Biochemist: The target is vacuolar protein sorting-associated protein 28, with this sequence: MAFTSTQQYLASVNGSSSPSSSFPSASFGGTSSGSRVVPAINLDEEIRLTTNNRERAQMDNMADLYSIIVVLEHLEMAYIRSAITHTQYTPECRNLIAQYRTASNLLGDIDLEKFMKEYNLDCPAAAKRIKIGVPATVEFGDGGASDEPNGHRTAKYVAETVQSYITVVDLLKLGRTAVDEIHPHLAELMQSLNNVRSLPADFEGRAKVREWLIKLNSMKASDQLTTSEKRQLEFDLESNYTAFRGWLDSQ

The starting design is a 65-residue minibinder: SLTEKEKALLMKMYKAVEEKLTILYTTLFEIAKEKGTEPSEEQLKELNKMYEEDIEKVRKKKKAL

Modelled complex:
Amino acid sequence: MAFTSTQQYLASVNGSSSPSSSFPSASFGGTSSGSRVVPAINLDEEIRLTTNNRERAQMDNMADLYSIIVVLEHLEMAYIRSAITHTQYTPECRNLIAQYRTASNLLGDIDLEKFMKEYNLDCPAAAKRIKIGVPATVEFGDGGASDEPNGHRTAKYVAETVQSYITVVDLLKLGRTAVDEIHPHLAELMQSLNNVRSLPADFEGRAKVREWLIKLNSMKASDQLTTSEKRQLEFDLESNYTAFRGWLDSQ
Amino acid sequence: SLTEKEKALLMKMYKAVEEKLTILYTTLFEIAKEKGTEPSEEQLKELNKMYEEDIEKVRKKKKAL
Repeated sequence: MAFTSTQQYLASVNGSSSPSSSFPSASFGGTSSGSRVVPAINLDEEIRLTTNNRERAQMDNMADLYSIIVVLEHLEMAYIRSAITHTQYTPECRNLIAQYRTASNLLGDIDLEKFMKEYNLDCPAAAKRIKIGVPATVEFGDGGASDEPNGHRTAKYVAETVQSYITVVDLLKLGRTAVDEIHPHLAELMQSLNNVRSLPADFEGRAKVREWLIKLNSMKASDQLTTSEKRQLEFDLESNYTAFRGWLDSQ
Repeated sequence: SLTEKEKALLMKMYKAVEEKLTILYTTLFEIAKEKGTEPSEEQLKELNKMYEEDIEKVRKKKKAL
């Protein structure tokens, strides 16, 4: 039943034309040939048509590039949300990256960040895939297949980071509030985050963990977090873990 | 305010997104039907919900032009 509504929509959209014909393909024909037109009007119209044909080709190429970036972001989000399997994701991601490279070359090798800023594209996962040049499943696939030094060490440090987040959050959920019990695990989390070199330098989770480490360092080892502090730290770490997982899945 | 050329470009961009999204989700539905065990109704519902949300965002941008 839910399948039916999507298929009805696809039929209504596709019933108008093929995807390539949604761009004005008729514009590639000279419109001035064979027509009975007053010469003075034709001169202005022909100049305008020539400019319009070149402008339309440029616009079409830019629209194609724009659509590749946006659609790649949606594909990345679908994979991050586990709405599609790696088997569905990998070939489509490869196709979109290849389409990006072709479209960018046609436009004279576009500066991705400048283009995204100019057109207000908020597509960080797509940008990352384009910069890395391979799907996330290829980057983080079998460790043996990515035995390049960075791939293997990145996977190790990511695993350590995930384990460190879970460890600290579990301690807090079990009601542990002693500084000397929480501090070592929070420090390990910070070290693990610093070891993930591809993590953006401005990743908010680093700043939050650092703030808490400074606070715990000002306390005595035997001090206890208050109930309010425990809840805040737990909330901060859970929010940061979600953001870290989101960043990791956008890789 | 946007010029007529800027509106025309944005309209082309949004139409291209709508078309490419539709092609992508059609492909994902076909792969879901063909791979492994048959997809559950819940999996197909989730994929369809994502399609509807994604396409609606683009259509809102088109209407705002």

Structural biologist: Every structure and outcome here comes from computational prediction rather than laboratory measurement.

Biochemist: What do the binder substitutions L24F and M50V do?

Structural biologist: They are predicted to weaken binding. In the binder's first helix, L24 rests against target V71, L75 and E92, and phenylalanine trades E92 for H74. In the second helix, M50 lies against target A78 and A83, whereas valine only grazes R81. The binder shifts, and its K20 and L28 lose hydrogen bonds to target Q99 and Q88, respectively. Added bulk at 24 or shorter reach at 50 could be responsible. The starting design stays.

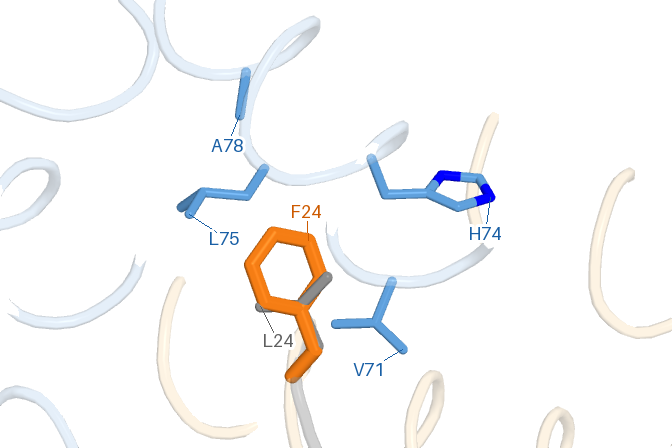
Binder substitution L24F near target V71, H74, L75 and A78, with the old side chain gray, the new one orange and target residues blue. Here and below, any dashes link polar atoms that lie close in one sampled model; some don't hold up in repeat predictions, and the text doesn't count them.

Biochemist: What about E18V, F29A and M50L?

Structural biologist: This mutant is predicted to be tolerated, with no gain, so it is not kept. Binder position 18 has no stable contact either way, and F29A gives up packing against target F3. Leucine at 50 only brushes target A78, R81 and A83. The F3 contact seems dispensable, and leucine may be a passable hydrophobic stand-in for methionine.

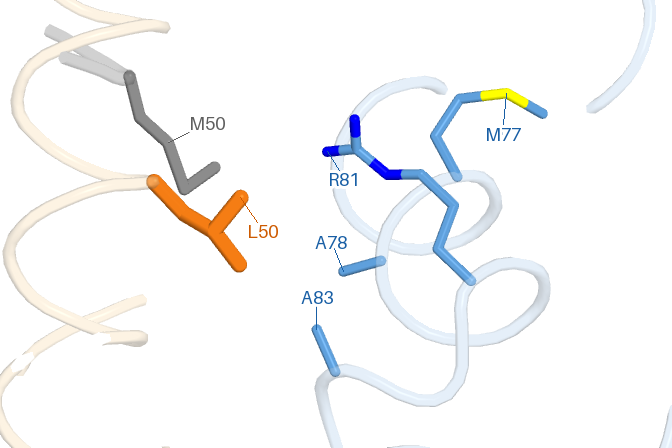
Binder substitution M50L beside target M77, A78, R81 and A83.

Biochemist: And V17T with P39A and L47A?

Structural biologist: That mutant is predicted to bind more tightly, and it becomes the best design so far. Threonine at 17 keeps valine's contacts with target S67 and V70 but leaves Y66. Alanine at loop position 39 skims target T85 and Q88, where proline had no lasting contact. L47 only grazed target I84, while A47 settles against A83.

As the binder repositions, its Q43 hydrogen bonds to the backbone of target S82 and its E46 meets target A83. Smaller side chains may let the second helix approach this target loop, though no single substitution can take the credit.

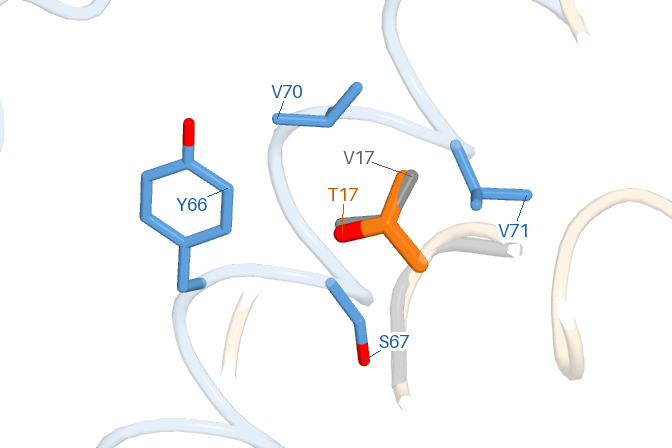
Binder substitution V17T with target Y66, S67, V70 and V71.

Biochemist: Building on that, how do Q43E and M50E fare?

Structural biologist: They are predicted to diminish binding sharply and are dropped. Binder M50, which now lies against target M77, A78 and R81, gives way to a glutamate that forms a salt bridge with R81. E43 loses the bond to target S82 and only brushes T85 and Q88. Unlike glutamine, a charged glutamate cannot donate a hydrogen bond. The new charge pair apparently cannot repay the lost bond and nonpolar packing.

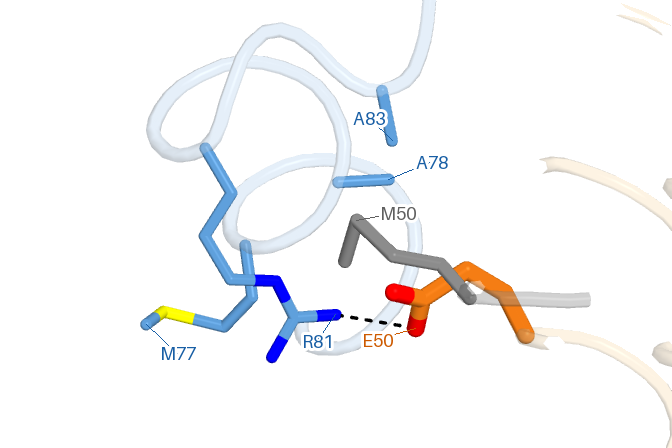
Binder substitution M50E among target M77, A78, R81 and A83.

Biochemist: What happens with A8V, I31V and E34F?

Structural biologist: Binding is predicted to weaken, so none carries forward. Binder residue 8 still grazes target M59, residue 31 still leans on target Q88, and residue 34 has no stable partner. Elsewhere, binder K5 gains target M59 and binder L28 loses target L75. These modest changes do not clearly explain the decline.

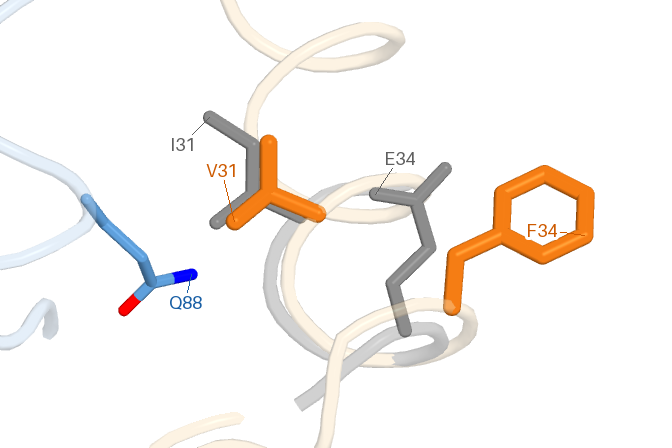
Binder substitutions I31V and E34F with target Q88.

Biochemist: How about E34H and E38N, in the binder's loop?

Structural biologist: They are predicted to be harmless but no help, and the best design so far stands. Position 34 remains unengaged, and N38 loses the hydrogen bond that glutamate made to target T87. Binder T27 and L28 also slip off target E92 and L75, respectively, which suggests that none of these contacts is essential.

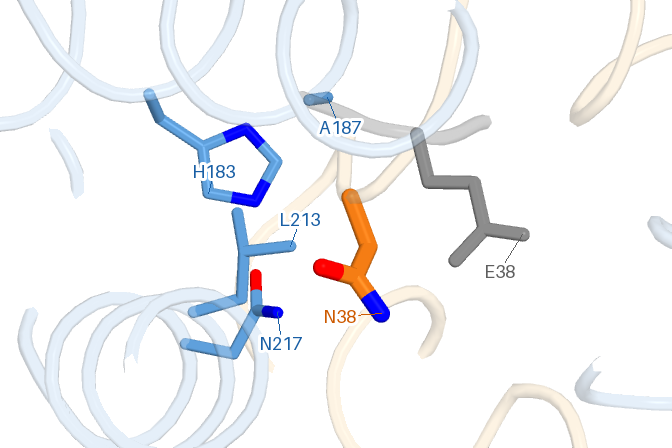
Binder substitution E38N with target H183, A187, L213 and N217.

Biochemist: What comes of L9Q and T37S?

Structural biologist: The pair is predicted to boost binding, and both join the best design so far. Binder L9 sat against target M59 and Y119. Glutamine keeps the M59 packing and adds a hydrogen bond to that residue's backbone, while binder L10 takes over Y119. Binder Q43 also gains target A83. Position 37 has no stable contact before or after, so glutamine's mix of packing and polarity is a plausible explanation, though it is not tested alone.

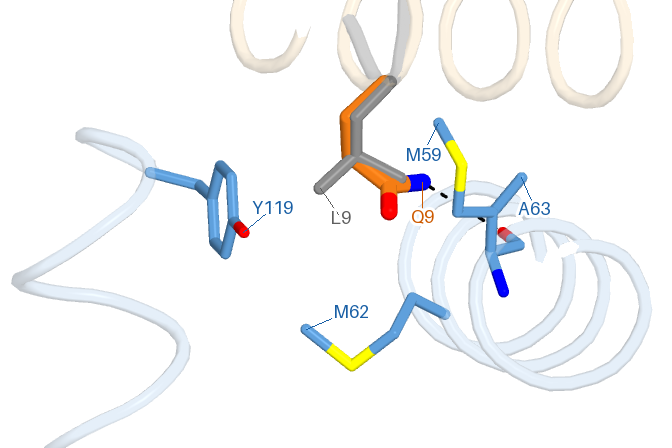
Binder substitution L9Q near target M59, M62, A63 and Y119.

Biochemist: And K12F, M13I and A47V together?

Structural biologist: They are predicted to be severely damaging and are discarded. F12 lies against target M59, D60 and A63 but cannot reproduce lysine's salt bridge to D60. Binder M13 nestles among target M62, A63, Y66, F115 and Y119, whereas the shorter, branched isoleucine reaches only A63 and Y66. Position 47 stays in light contact with target A83, and binder K20 loses its salt bridge to target D64. Both lost charge pairing and a poorly filled hydrophobic pocket may contribute.

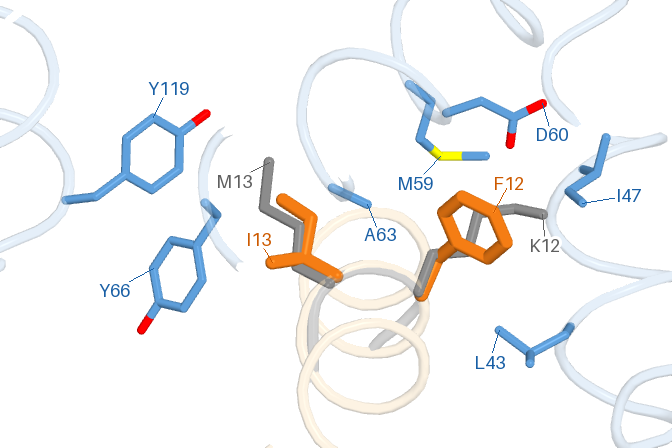
Binder substitutions M13I and K12F with target M59, D60, A63, Y66 and Y119.

Biochemist: What is the effect of A16G and A47D?

Structural biologist: This mutant is predicted to bind far more weakly, so it is set aside. Binder A16 fits against target A63, but glycine only skims S67. D47 loses alanine's light touch on target A83 and I84, and binder K20 and Q43 lose their hydrogen bonds. Glycine may loosen the helix as well as remove a methyl group, and aspartate probably suits that nonpolar stretch of target loop poorly.

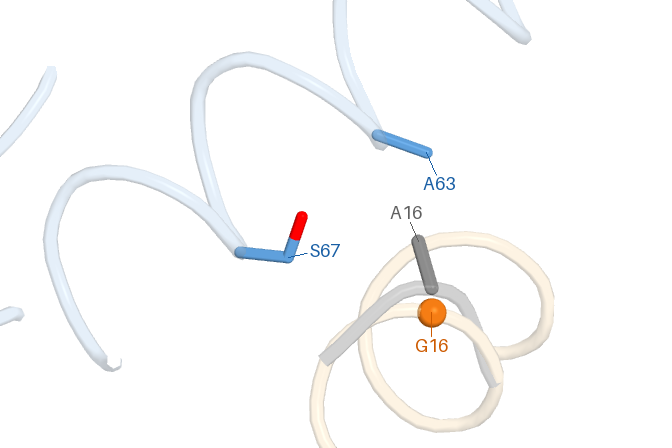
Binder substitution A16G beside target A63 and S67.

Biochemist: How does L21F with I23L compare?

Structural biologist: It is predicted to weaken binding greatly, and neither is retained. Binder L21 sits against target V71 and H74, and phenylalanine adds V70, while position 23 stays out of contact. Binder L28 and Q43 lose their packing against target L75 and A83, respectively. The rigid ring may fit less comfortably than leucine, but the contacts hardly account for so large a drop.

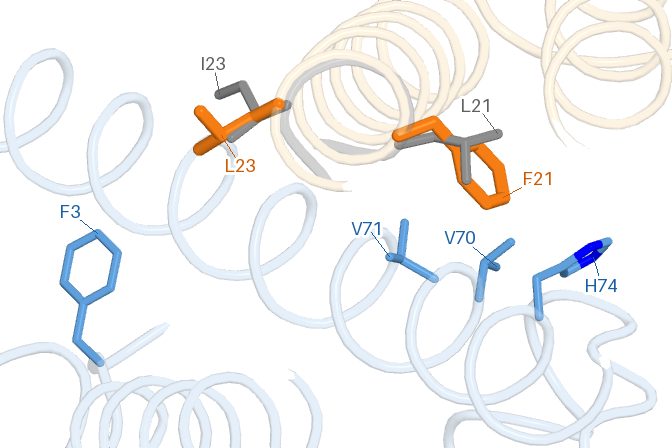
Binder substitutions L21F and I23L with target F3, V70, V71 and H74.

Biochemist: What about A8Q and K12Y?

Structural biologist: They are predicted to be harmful, so the best design so far is unchanged. Q8 presses against target M59, which alanine only grazed. Y12 spreads across target R56, M59 and D60, and the shifted binder picks up contacts near the target's N-terminus. However, the salt bridge to D60 disappears, as it did with K12F. That hints that a positive charge is worth more here than extra aromatic surface.

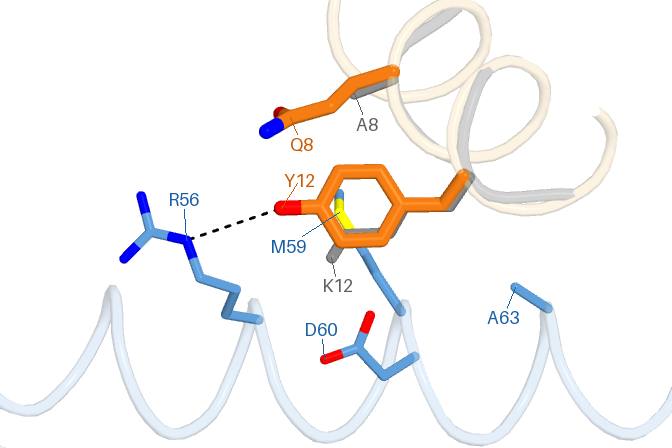
Binder substitutions K12Y and A8Q near target R56, M59, D60 and A63.

Biochemist: And a mutant carrying Y14W, A47V and M50I?

Structural biologist: Much weaker binding is predicted, and it is not kept. Tryptophan at 14 retains tyrosine's packing against target Y66 and adds a hydrogen bond, while V47, like alanine, brushes target A83 and I84. I50 abandons target M77, A78 and R81 for a faint touch on A83, and binder Q43 loses its hold on the target loop. Given the valine and leucine mutants at 50, branching close to the backbone may be unwelcome there, although each came with other substitutions.

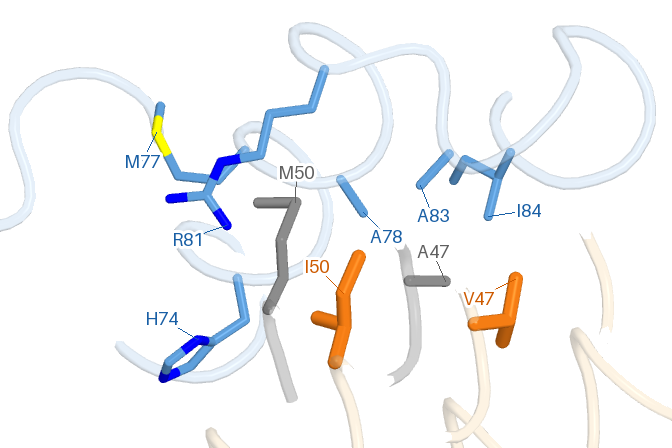
Binder substitutions M50I and A47V with target M77, A78, R81, A83 and I84.

Biochemist: What do M13I, E19V and L24W give?

Structural biologist: They are predicted to diminish binding substantially and are left behind. Isoleucine at 13 again loses target M62 and F115. Tryptophan at 24, like phenylalanine earlier, exchanges target E92 for H74, and position 19 has no stable contact. Binder Y14 also leaves target Y66, and binder K20 loses its salt bridge to target D64. Too little reach at 13, too much bulk at 24, or both may unseat the first helix.

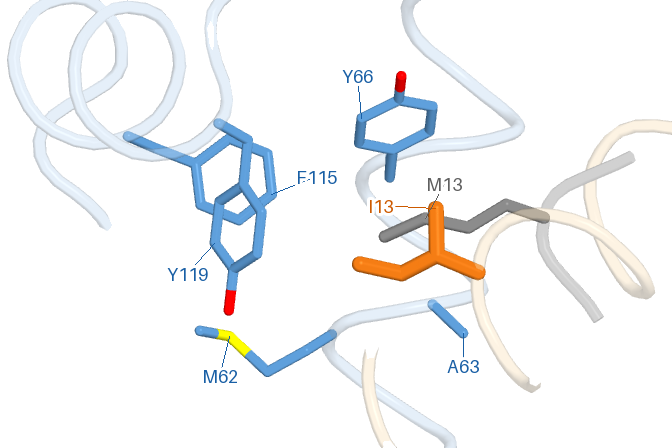
Binder substitution M13I among target M62, A63, Y66, F115 and Y119.

Biochemist: How do E19K, D54A and A64G turn out?

Structural biologist: They are predicted to be neutral and are not adopted. Binder positions 19 and 64 have no lasting target partner in either form. A54 still rests against target H74 but lacks aspartate's hydrogen bond to it, so that bond appears to add little.

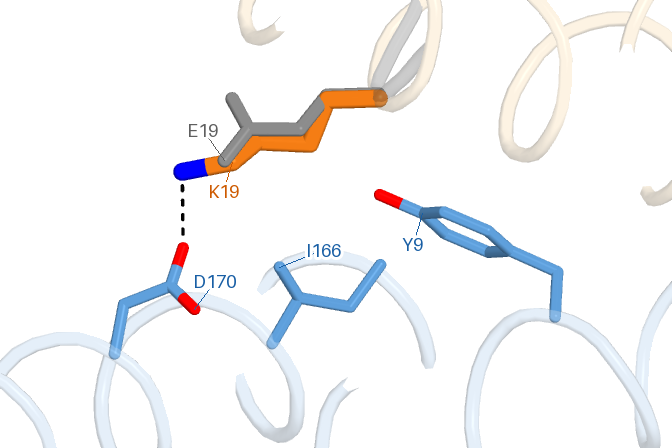
Binder substitution E19K with target Y9, I166 and D170.

Biochemist: What about Y14Q and E42K?

Structural biologist: These are predicted to be very harmful, so both are dropped. Q14 hydrogen bonds to target Y66 but gives up tyrosine's packing against it. K42 loses glutamate's contact with target I214, and neighbouring binder Q43 lets go of target S82 and A83. A hydrogen bond may be a poor replacement for aromatic packing, but the disturbance in the second helix could matter as much.

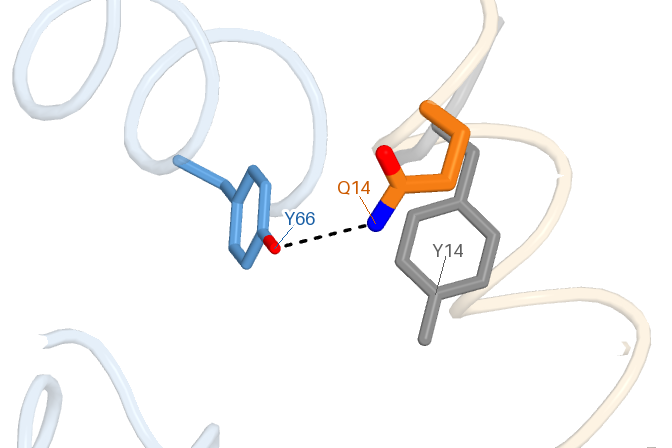
Binder substitution Y14Q beside target Y66.

Biochemist: And Q9K with I23L?

Structural biologist: That pair is predicted to be tolerated, without displacing the best design so far. Lysine keeps the packing against target M59 and replaces glutamine's bond to its backbone with packing and a hydrogen bond at target Y119. Either long, polar side chain seems to serve. Position 23 again makes no stable contact, and tolerance of I23L here points to L21F as the likelier cause of the earlier drop.

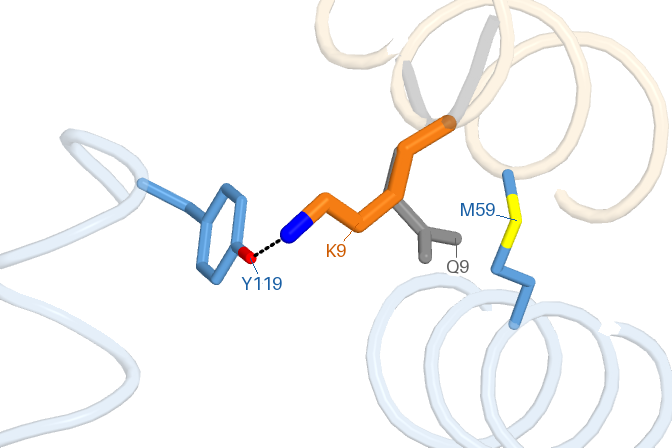
Binder substitution Q9K near target M59 and Y119.

Biochemist: Which design is best overall?

Structural biologist: The one combining V17T, P39A and L47A with L9Q and T37S. It is predicted to bind far more tightly than the starting design, with a confidently modelled interface. Its sequence is: SLTEKEKAQLMKMYKATEEKLTILYTTLFEIAKEKGSEASEEQLKEANKMYEEDIEKVRKKKKAL

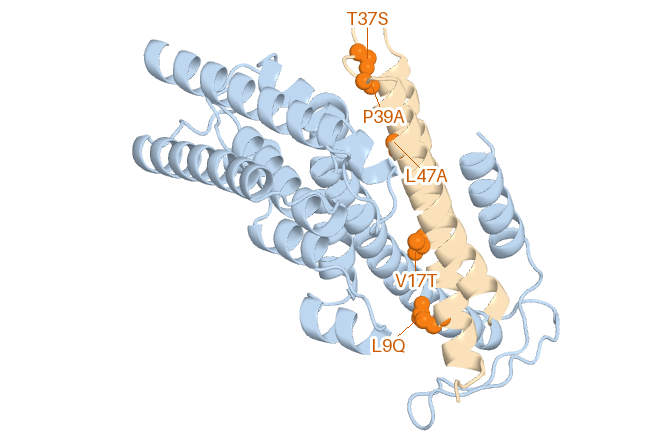
The whole final complex, with the target pale blue, the binder pale orange and side chains that differ from the start as orange spheres.

Biochemist: So what does this target want from a binder?

Structural biologist: The predictions favor a first helix that combines well-fitted hydrophobic side chains with positive charges. Flexible binder M13 reaches the pocket formed by target M62, A63, Y66, F115 and Y119. Aromatic Y14 meets target Y66, small A16 meets target A63, and leucines at 21 and 24 cover target V71, H74 and L75. Binder K12 and K20 pair with target D60 and D64, respectively. Position 9 suits a long hydrogen-bonding side chain, and threonine fits at 17.

On the second helix, they favor glutamine at 43 for the backbone of target S82, a small residue at 47, and methionine at 50 against target M77, A78 and R81.

They disfavor aromatic rings at binder positions 12, 21 and 24, isoleucine at 13, glutamine at 14, glycine at 16, valine or isoleucine at 50, and acidic residues at 43, 47 and 50. Because every mutant combines substitutions, each of these single-position preferences remains an inference.